# Redesigning a minibinder for a DUF309 protein

The target is a DUF309 domain-containing protein from *Exiguobacterium*.

Target sequence: MHPIEQFAFEFNVQQDYFECHEVLEELWQAGQRQDESLVALIQLAVARYHHRRGNVSGAMRTYPKAFRKLERHAGSLAGQGIDIPRLLALQPLFMQPDYTHIPLPLADGLEQRVNSLPIEPVQDLSFLRHKHLLRDRQDVITARQTALAARQKK

Starting binder: RRLRRKVRRFFAGSGNPEDILEIEMLYLLYKYSDDDGDSEASLQELRQYMEARGYDFDAFMRAMQ

Structure prediction before any mutation:
């Protein structure tokens, strides 16, 4: 699975922001830490994690950094399948004090691939915490595959 | 994964697993702060979290270097 597709799945469907950063940090390191657009997406995921857990000040410091880079790299990110104009327009919604679920806007091709899985959209924080306490990326992948199999609908 | 391995190694056998996960995520606020004026706020949050729970912040930061 392409790392951006996996990021979008974890961000939109699983709401697993810890996994979001893991996926892209590996790609960023493999690219010799040169692609600032990956940093923007990592920053967005890190901000989402902390916002949901109640660290609003940490999230509010980080969102502007992410959105400045998203705007700076809009062409590259659009080529990856992210609907950048819509994402940039969502910055005020991301930065409201209360956390709400806000899917990453995707172009149709990427959106169809991400949404082709038969998955319930809601993952609770307790499940996500247990998943990451397994300490191994393979354990996380296995748990996700088991959950997908259990939720198999169309 | 390199960061997760460093964190796990630093806390091997000695930390509360939930604290370790949260410490990693707080460290990421610092790591991705763009080395601007917000870096100190993120470090202070990490330090306060760790020290309130008896963890050695200075030793942790040396290990993450």
């Amino acid at each position: 699975m392409h790392p951006i597709e996996q990021f979008a799945f974890e961000f939109n469907v699983q709401q697993d922001y810890f996994e979001c950063h893991e996926v892209l940090e590996e790609l960023w390191q493999a690219g010799q830490r040169q692609d600032e657009s990956l940093v923007a997406l990592i920053q967005l995921a890190v901000a989402r994690y902390h916002h949901r857990r109640g660290n609003v000040s940490g999230a509010m410091r980080t969102y502007p950094k992410a959105f400045r880079k998203l705007e700076r790299h809009a062409g590259s990110l659009a080529g990856q399948g992210i609907d950048i104009p819509r994402l940039l327009a969502l910055q005020p919604l991301f930065m409201q004090p209360d956390y709400t679920h806000i899917p990453l806007p995707l172009a149709d091709g990427l959106e169809q691939r991400v949404n082709s899985l038969p998955i319930e959209p809601v993952q609770d924080l307790s499940f996500l915490r247990h998943k990451h306490l397994l300490r191994d990326r393979q354990d996380v992948i296995t748990a996700r595959q088991t959950a997908l199999a259990a939720r198999q609908k169309k | 994964r390199r960061l997760r391995r460093k964190v796990r190694r630093f806390f091997a056998g000695s930390g509360n697993p939930e604290d370790i996960l949260e410490i990693e995520m707080l460290y990421l606020l610092y790591k991705y702060s763009d080395d601007d004026g917000d870096s100190e706020a993120s470090l202070q949050e990490l330090r306060q979290y760790m020290e309130a729970r008896g963890y050695d912040f200075d030793a942790f930061m040396r290990a993450m270097q």

Every structure and binding effect here is a computer model's prediction, not a measurement.

## Leucine 28 to phenylalanine, glutamate 45 to serine

What happens when one binder side chain grows and another shrinks? The pair is predicted to be deleterious. Phe28 trades leucine's contact with target Val46 for Glu25. Ser45 gives up a hydrogen bond to target Asn55 and a salt bridge to Arg61. Either loss could matter, and the starting design remains the incumbent.

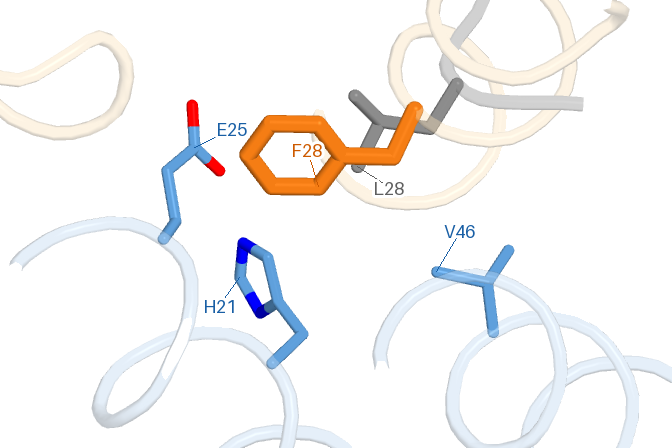
Leucine 28 to phenylalanine near target His21, Glu25 and Val46, with the old side chain gray, the new orange and target residues blue. Only one of the repeated predictions is pictured each time, with dashes for its possible hydrogen bonds; only those that persist from model to model count as bonds in the text.

## Leucine 28 to methionine

Can a flexible chain replace this leucine? The substitution is predicted to be neutral, so the incumbent stays. Methionine, similarly sized and hydrophobic, rests against target His21 and Val46 just as leucine does.

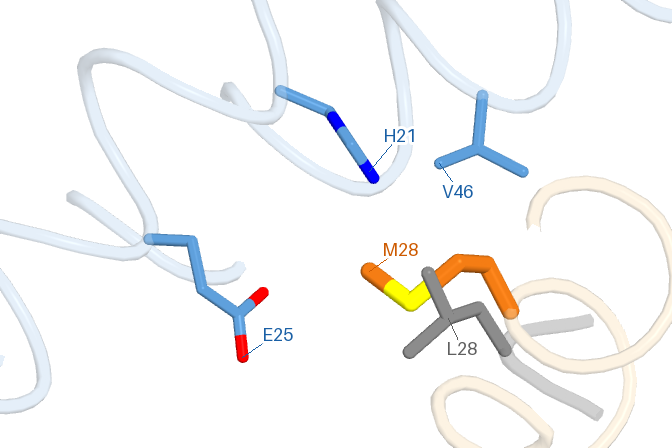
Leucine 28 to methionine near target His21, Glu25 and Val46.

## Leucine 29 to valine

How does a shorter neighbor on the binder's second helix fare? Valine is expected to reduce affinity and is dropped. Leucine spans target Val46, His50 and Gly58, whereas valine reaches only His50. The binder moves, and its Asp34 loses a hydrogen bond to target Gln43.

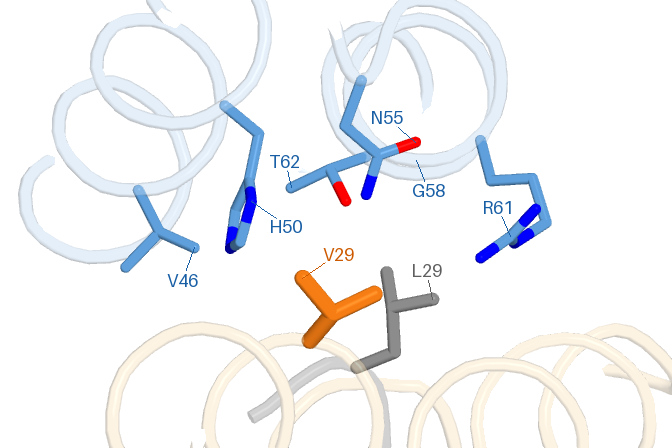
Leucine 29 to valine near target Val46, His50 and Gly58.

## Arginine 8 to alanine, leucine 29 to glutamate

What about moving charges around? The predicted effect is negative, and the incumbent stands. Neither residue at binder position 8 touches the target consistently. Glu29 hydrogen-bonds to target His50 and pairs with Arg61, but leaves Val46 and Gly58 as the binder repositions. Those polar bonds probably cannot replace leucine's hydrophobic fit.

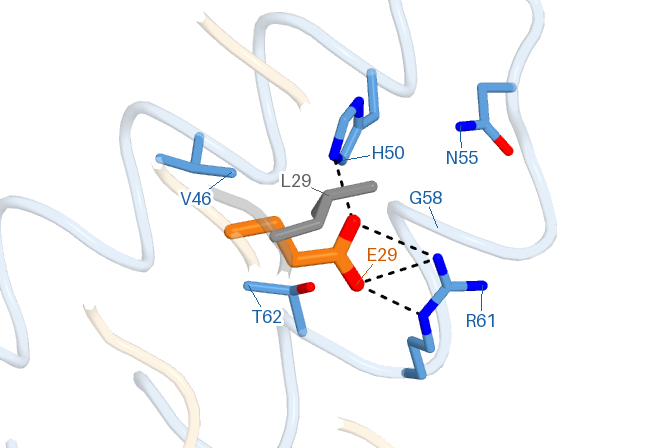
Leucine 29 to glutamate near target Val46, His50, Gly58 and Arg61.

## Aspartate 34 to asparagine

Does this binder loop position need its charge? Asparagine is predicted to be strongly deleterious and is discarded. Asp34 hydrogen-bonds to target Gln43, lies against Lys65 and forms a salt bridge with Lys69. Asn34 holds none of these, and the binder shifts. Since the shapes are so similar, charge is the likely anchor.

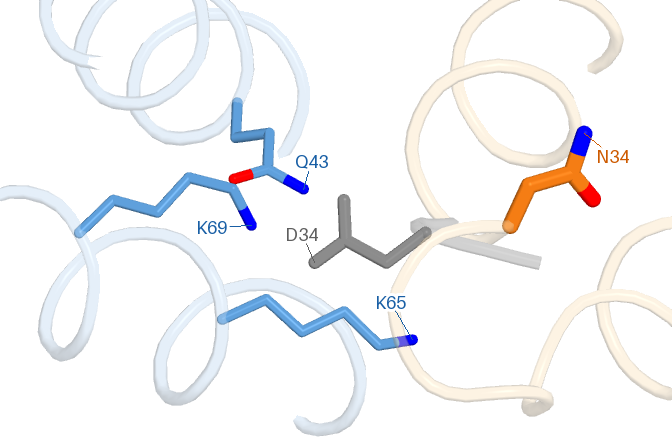
Aspartate 34 to asparagine near target Gln43, Lys65 and Lys69.

## Glutamate 18 to aspartate, lysine 31 to histidine

Can both ends of the second helix take shorter side chains? This candidate is expected to reduce affinity and is set aside. Glu18 only grazes target Arg129 and Leu133, so Asp18 has little to lose. His31 forfeits lysine's salt bridge to target Glu25, the likelier cost, though neither substitution is tested alone.

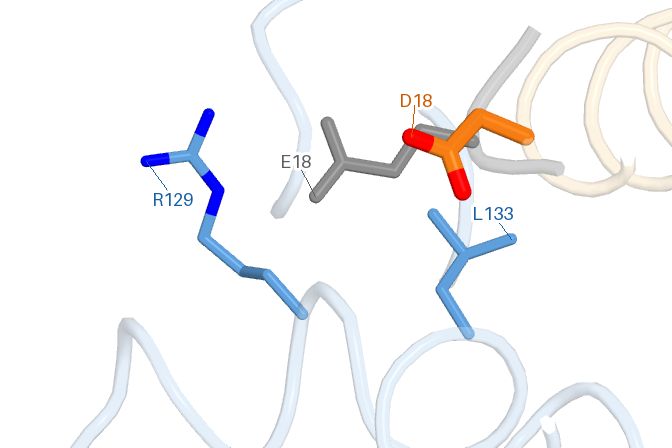
Glutamate 18 to aspartate near target Arg129 and Leu133.

## Leucine 28 to tyrosine, aspartate 36 to asparagine

How does a ring combine with an uncharged loop residue? The predicted effect is strongly negative, leaving the incumbent in place. Tyr28 keeps target His21 and Val46 and adds Glu25, but Asn36 loses the salt bridge to target Lys65. Binder Asp34 also lets go of target Gln43 and Lys65. Ring bulk and lost charge may both contribute.

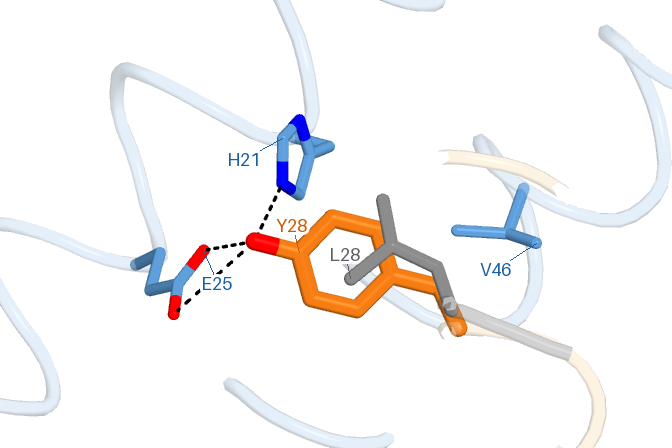
Leucine 28 to tyrosine near target His21, Glu25 and Val46.

## Tyrosine 32 to arginine

Can a positive charge stand in for this ring? Arginine is predicted to be deleterious and is not kept. It retains contact with target Trp28 and the backbone hydrogen bond to Gln43, but loses Ile42. Its new salt bridge to target Glu25 displaces that of binder Lys31, so it apparently sacrifices packing for no net gain.

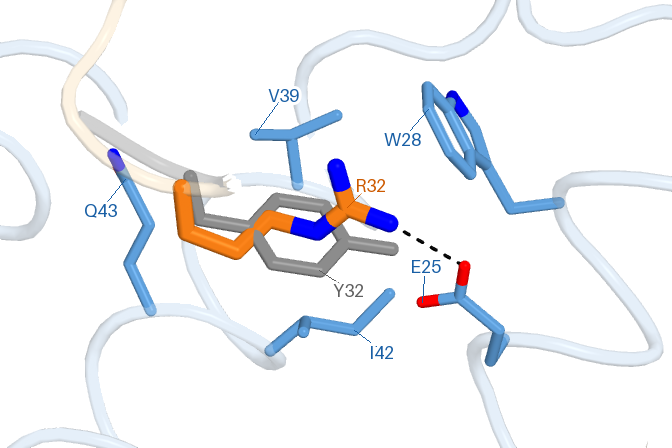
Tyrosine 32 to arginine near target Glu25, Trp28, Ile42 and Gln43.

## Leucine 28 to phenylalanine

What does phenylalanine do alone? It is expected to reduce affinity, so leucine stays. The ring touches target His21 but misses Val46. Together with the tyrosine and methionine candidates, this suggests that the site accommodates aliphatic chains more readily than rigid rings.

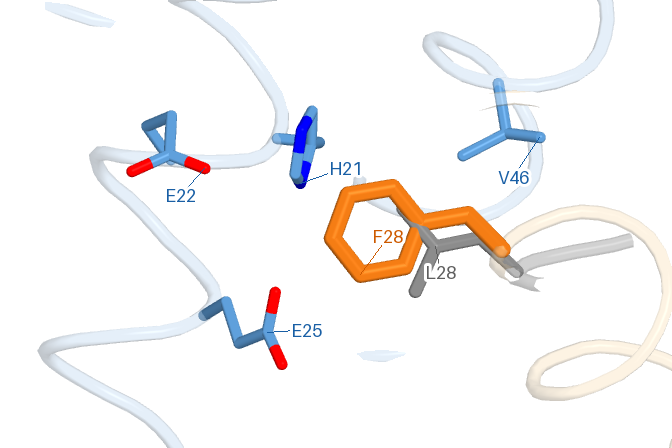
Leucine 28 to phenylalanine near target His21, Glu22, Glu25 and Val46.

## Arginine 2 to phenylalanine, leucine 21 to arginine

What if the binder loses one arginine and gains another? The pair is predicted to be beneficial and becomes the incumbent. Phe2 brushes target Gln29 and removes a positive charge near target Arg33. Arg21 preserves leucine's contact with target Phe18 while adding a salt bridge to Asp124. Either electrostatic change could explain the gain.

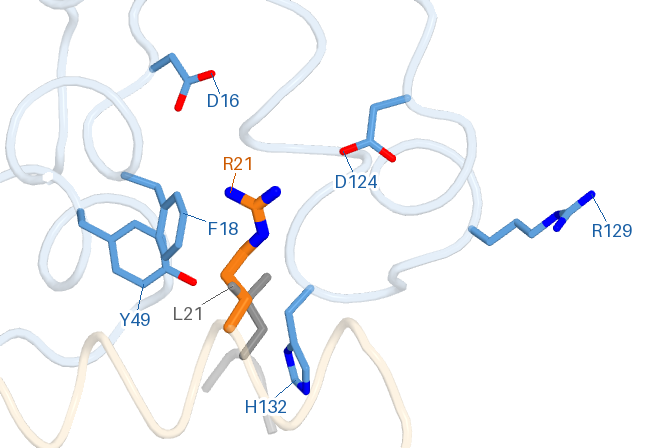
Leucine 21 to arginine near target Phe18 and Asp124.

## Methionine 25 to glutamine, aspartate 36 to tyrosine

How do a polar helix residue and an aromatic loop residue fare together? They are expected to reduce affinity sharply and are dropped. Met25 nestles among target Phe18, His21, Val46 and Tyr49, while Gln25 keeps only Phe18 and a hydrogen bond to Tyr49. Tyr36 abandons target Lys65 for Trp28, Val39, Ile42 and Gln43. The binder docks differently, perhaps because both original anchors are gone.

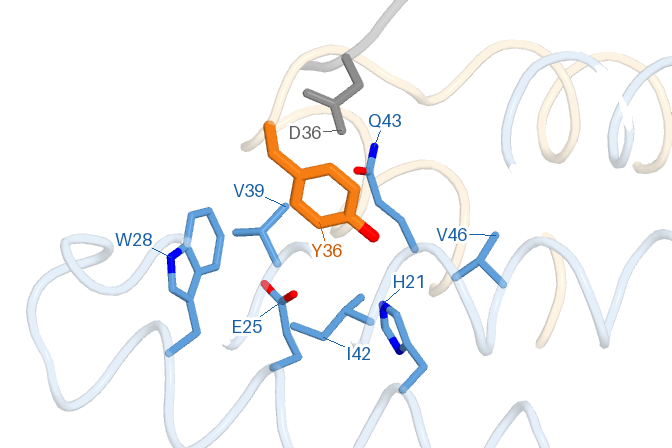
Aspartate 36 to tyrosine near target Trp28, Val39, Ile42 and Gln43, with the old binder overlaid on the new pose.

## Glutamate 45 to glutamine

Does this third-helix position need its charge? Glutamine is expected to enhance affinity and joins the incumbent. It keeps the hydrogen bonds to target Asn55 and Ser57 and replaces the Arg61 salt bridge with a hydrogen bond. Reach and hydrogen bonding, which serine supplied poorly, seem more important than charge.

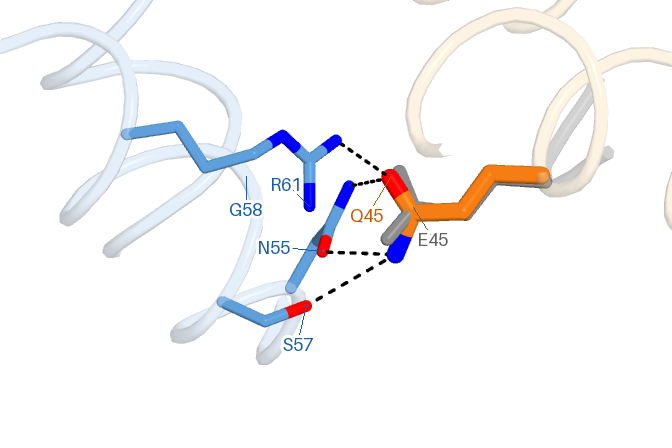
Glutamate 45 to glutamine near target Asn55, Ser57 and Arg61.

## Leucine 29 to glutamine

Does the same amide suit position 29? The predicted effect is negative, and leucine remains. Gln29 keeps target His50 and Gly58 and hydrogen-bonds to Asn55. Like valine and glutamate, however, it loses target Val46, which points to that hydrophobic contact as leucine's advantage.

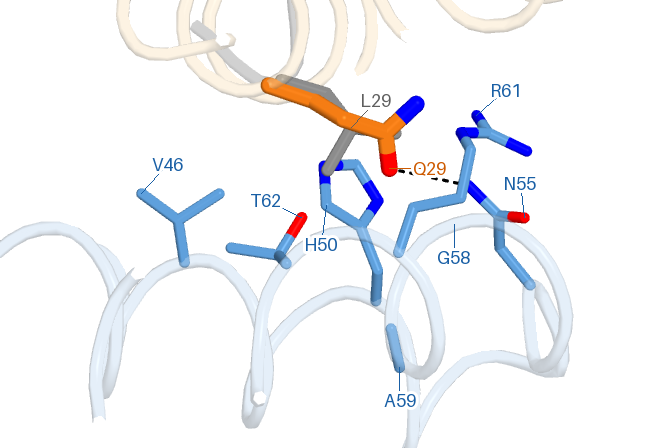
Leucine 29 to glutamine near target Val46, His50, Asn55 and Gly58.

## Glutamate 18 to phenylalanine, leucine 26 to phenylalanine

What do rings at these positions bring? The candidate is predicted to be neutral and is not adopted. Phe18 on the binder exchanges a hydrogen bond to target His130 for contacts with Arg53, Ser126 and Arg129, apparently an even trade. Phe26 leans on target His50, as leucine does.

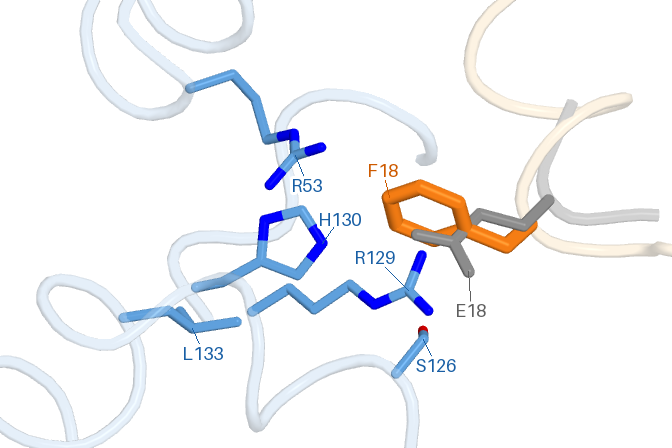
Glutamate 18 to phenylalanine near target Arg53, Ser126, Arg129 and His130.

## Glutamate 18 to tyrosine

And tyrosine by itself? Predicted affinity is essentially unchanged, so glutamate stays. Tyr18 also leaves target His130, settling against Ser126 and Arg129. This position seems tolerant of different chemistries.

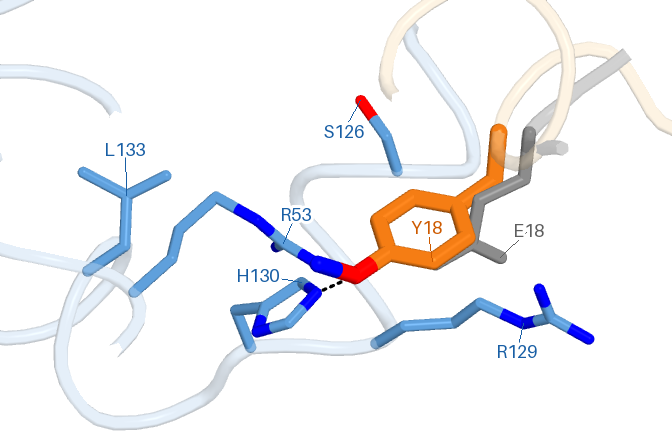
Glutamate 18 to tyrosine near target Ser126, Arg129 and His130.

## Phenylalanine 2 to threonine, leucine 28 to alanine

What if both side chains shrink? The predicted effect is positive, and both substitutions are kept. Thr2 touches target Glu26 as well as Gln29. Ala28 keeps target Val46 but releases His21, which binder Glu24 now lies against, and the backbone of binder Leu3 hydrogen-bonds to target Glu25. Less bulk may let the helices settle closer, but neither substitution can be credited alone.

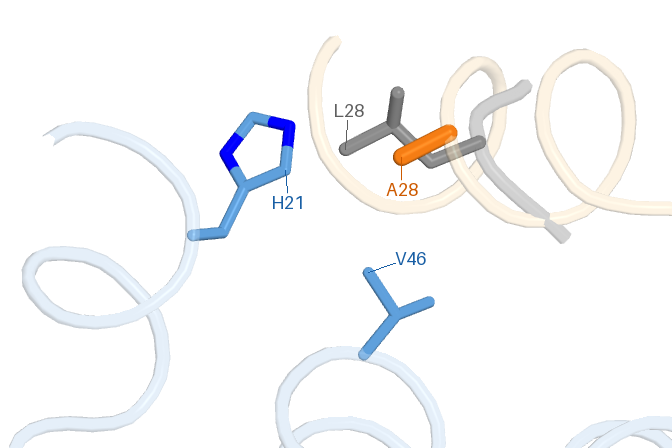
Leucine 28 to alanine near target His21 and Val46.

## The final design

The best design carries Thr2, Arg21, Ala28 and Gln45. It is predicted to bind far better than the start, with a confidently modelled interface.

Final binder: RTLRRKVRRFFAGSGNPEDIREIEMLYALYKYSDDDGDSEASLQQLRQYMEARGYDFDAFMRAMQ

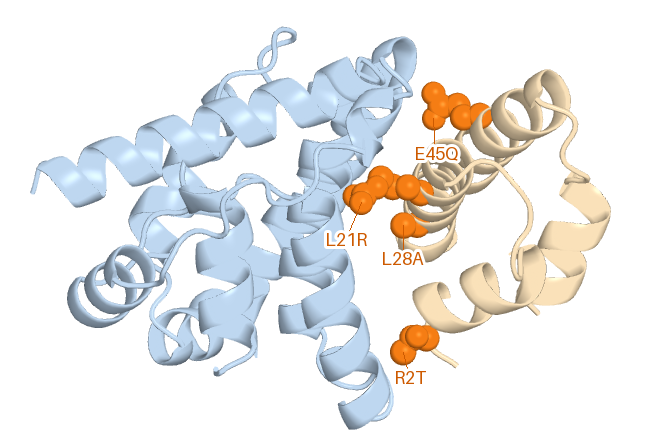
The final complex, with the target pale blue, the binder pale orange and the changed side chains as orange spheres.

## What this target wants

The predictions favor a hydrophobic center on the binder's second helix: Met25 among target Phe18, His21, Val46 and Tyr49, Leu29 reaching Val46 and His50, and Tyr32 against Trp28 and Ile42. Position 28 does best with a nonaromatic side chain, with alanine in the best design.

Around that center, they favor acidic Asp34 and Asp36 facing target Lys65 and Lys69, Lys31 paired with target Glu25, and a neutral Gln45 bonding to target Asn55, Ser57 and Arg61. Arg21 and a small, uncharged residue at position 2 also look useful, though the evidence for them, as for positions 25, 31 and 36, comes from paired substitutions. Positions 18 and 26 appear flexible.

Avoid rings at binder position 28, shorter or polar replacements for Leu29, arginine at 32 and, above all, removing the loop's negative charge at 34.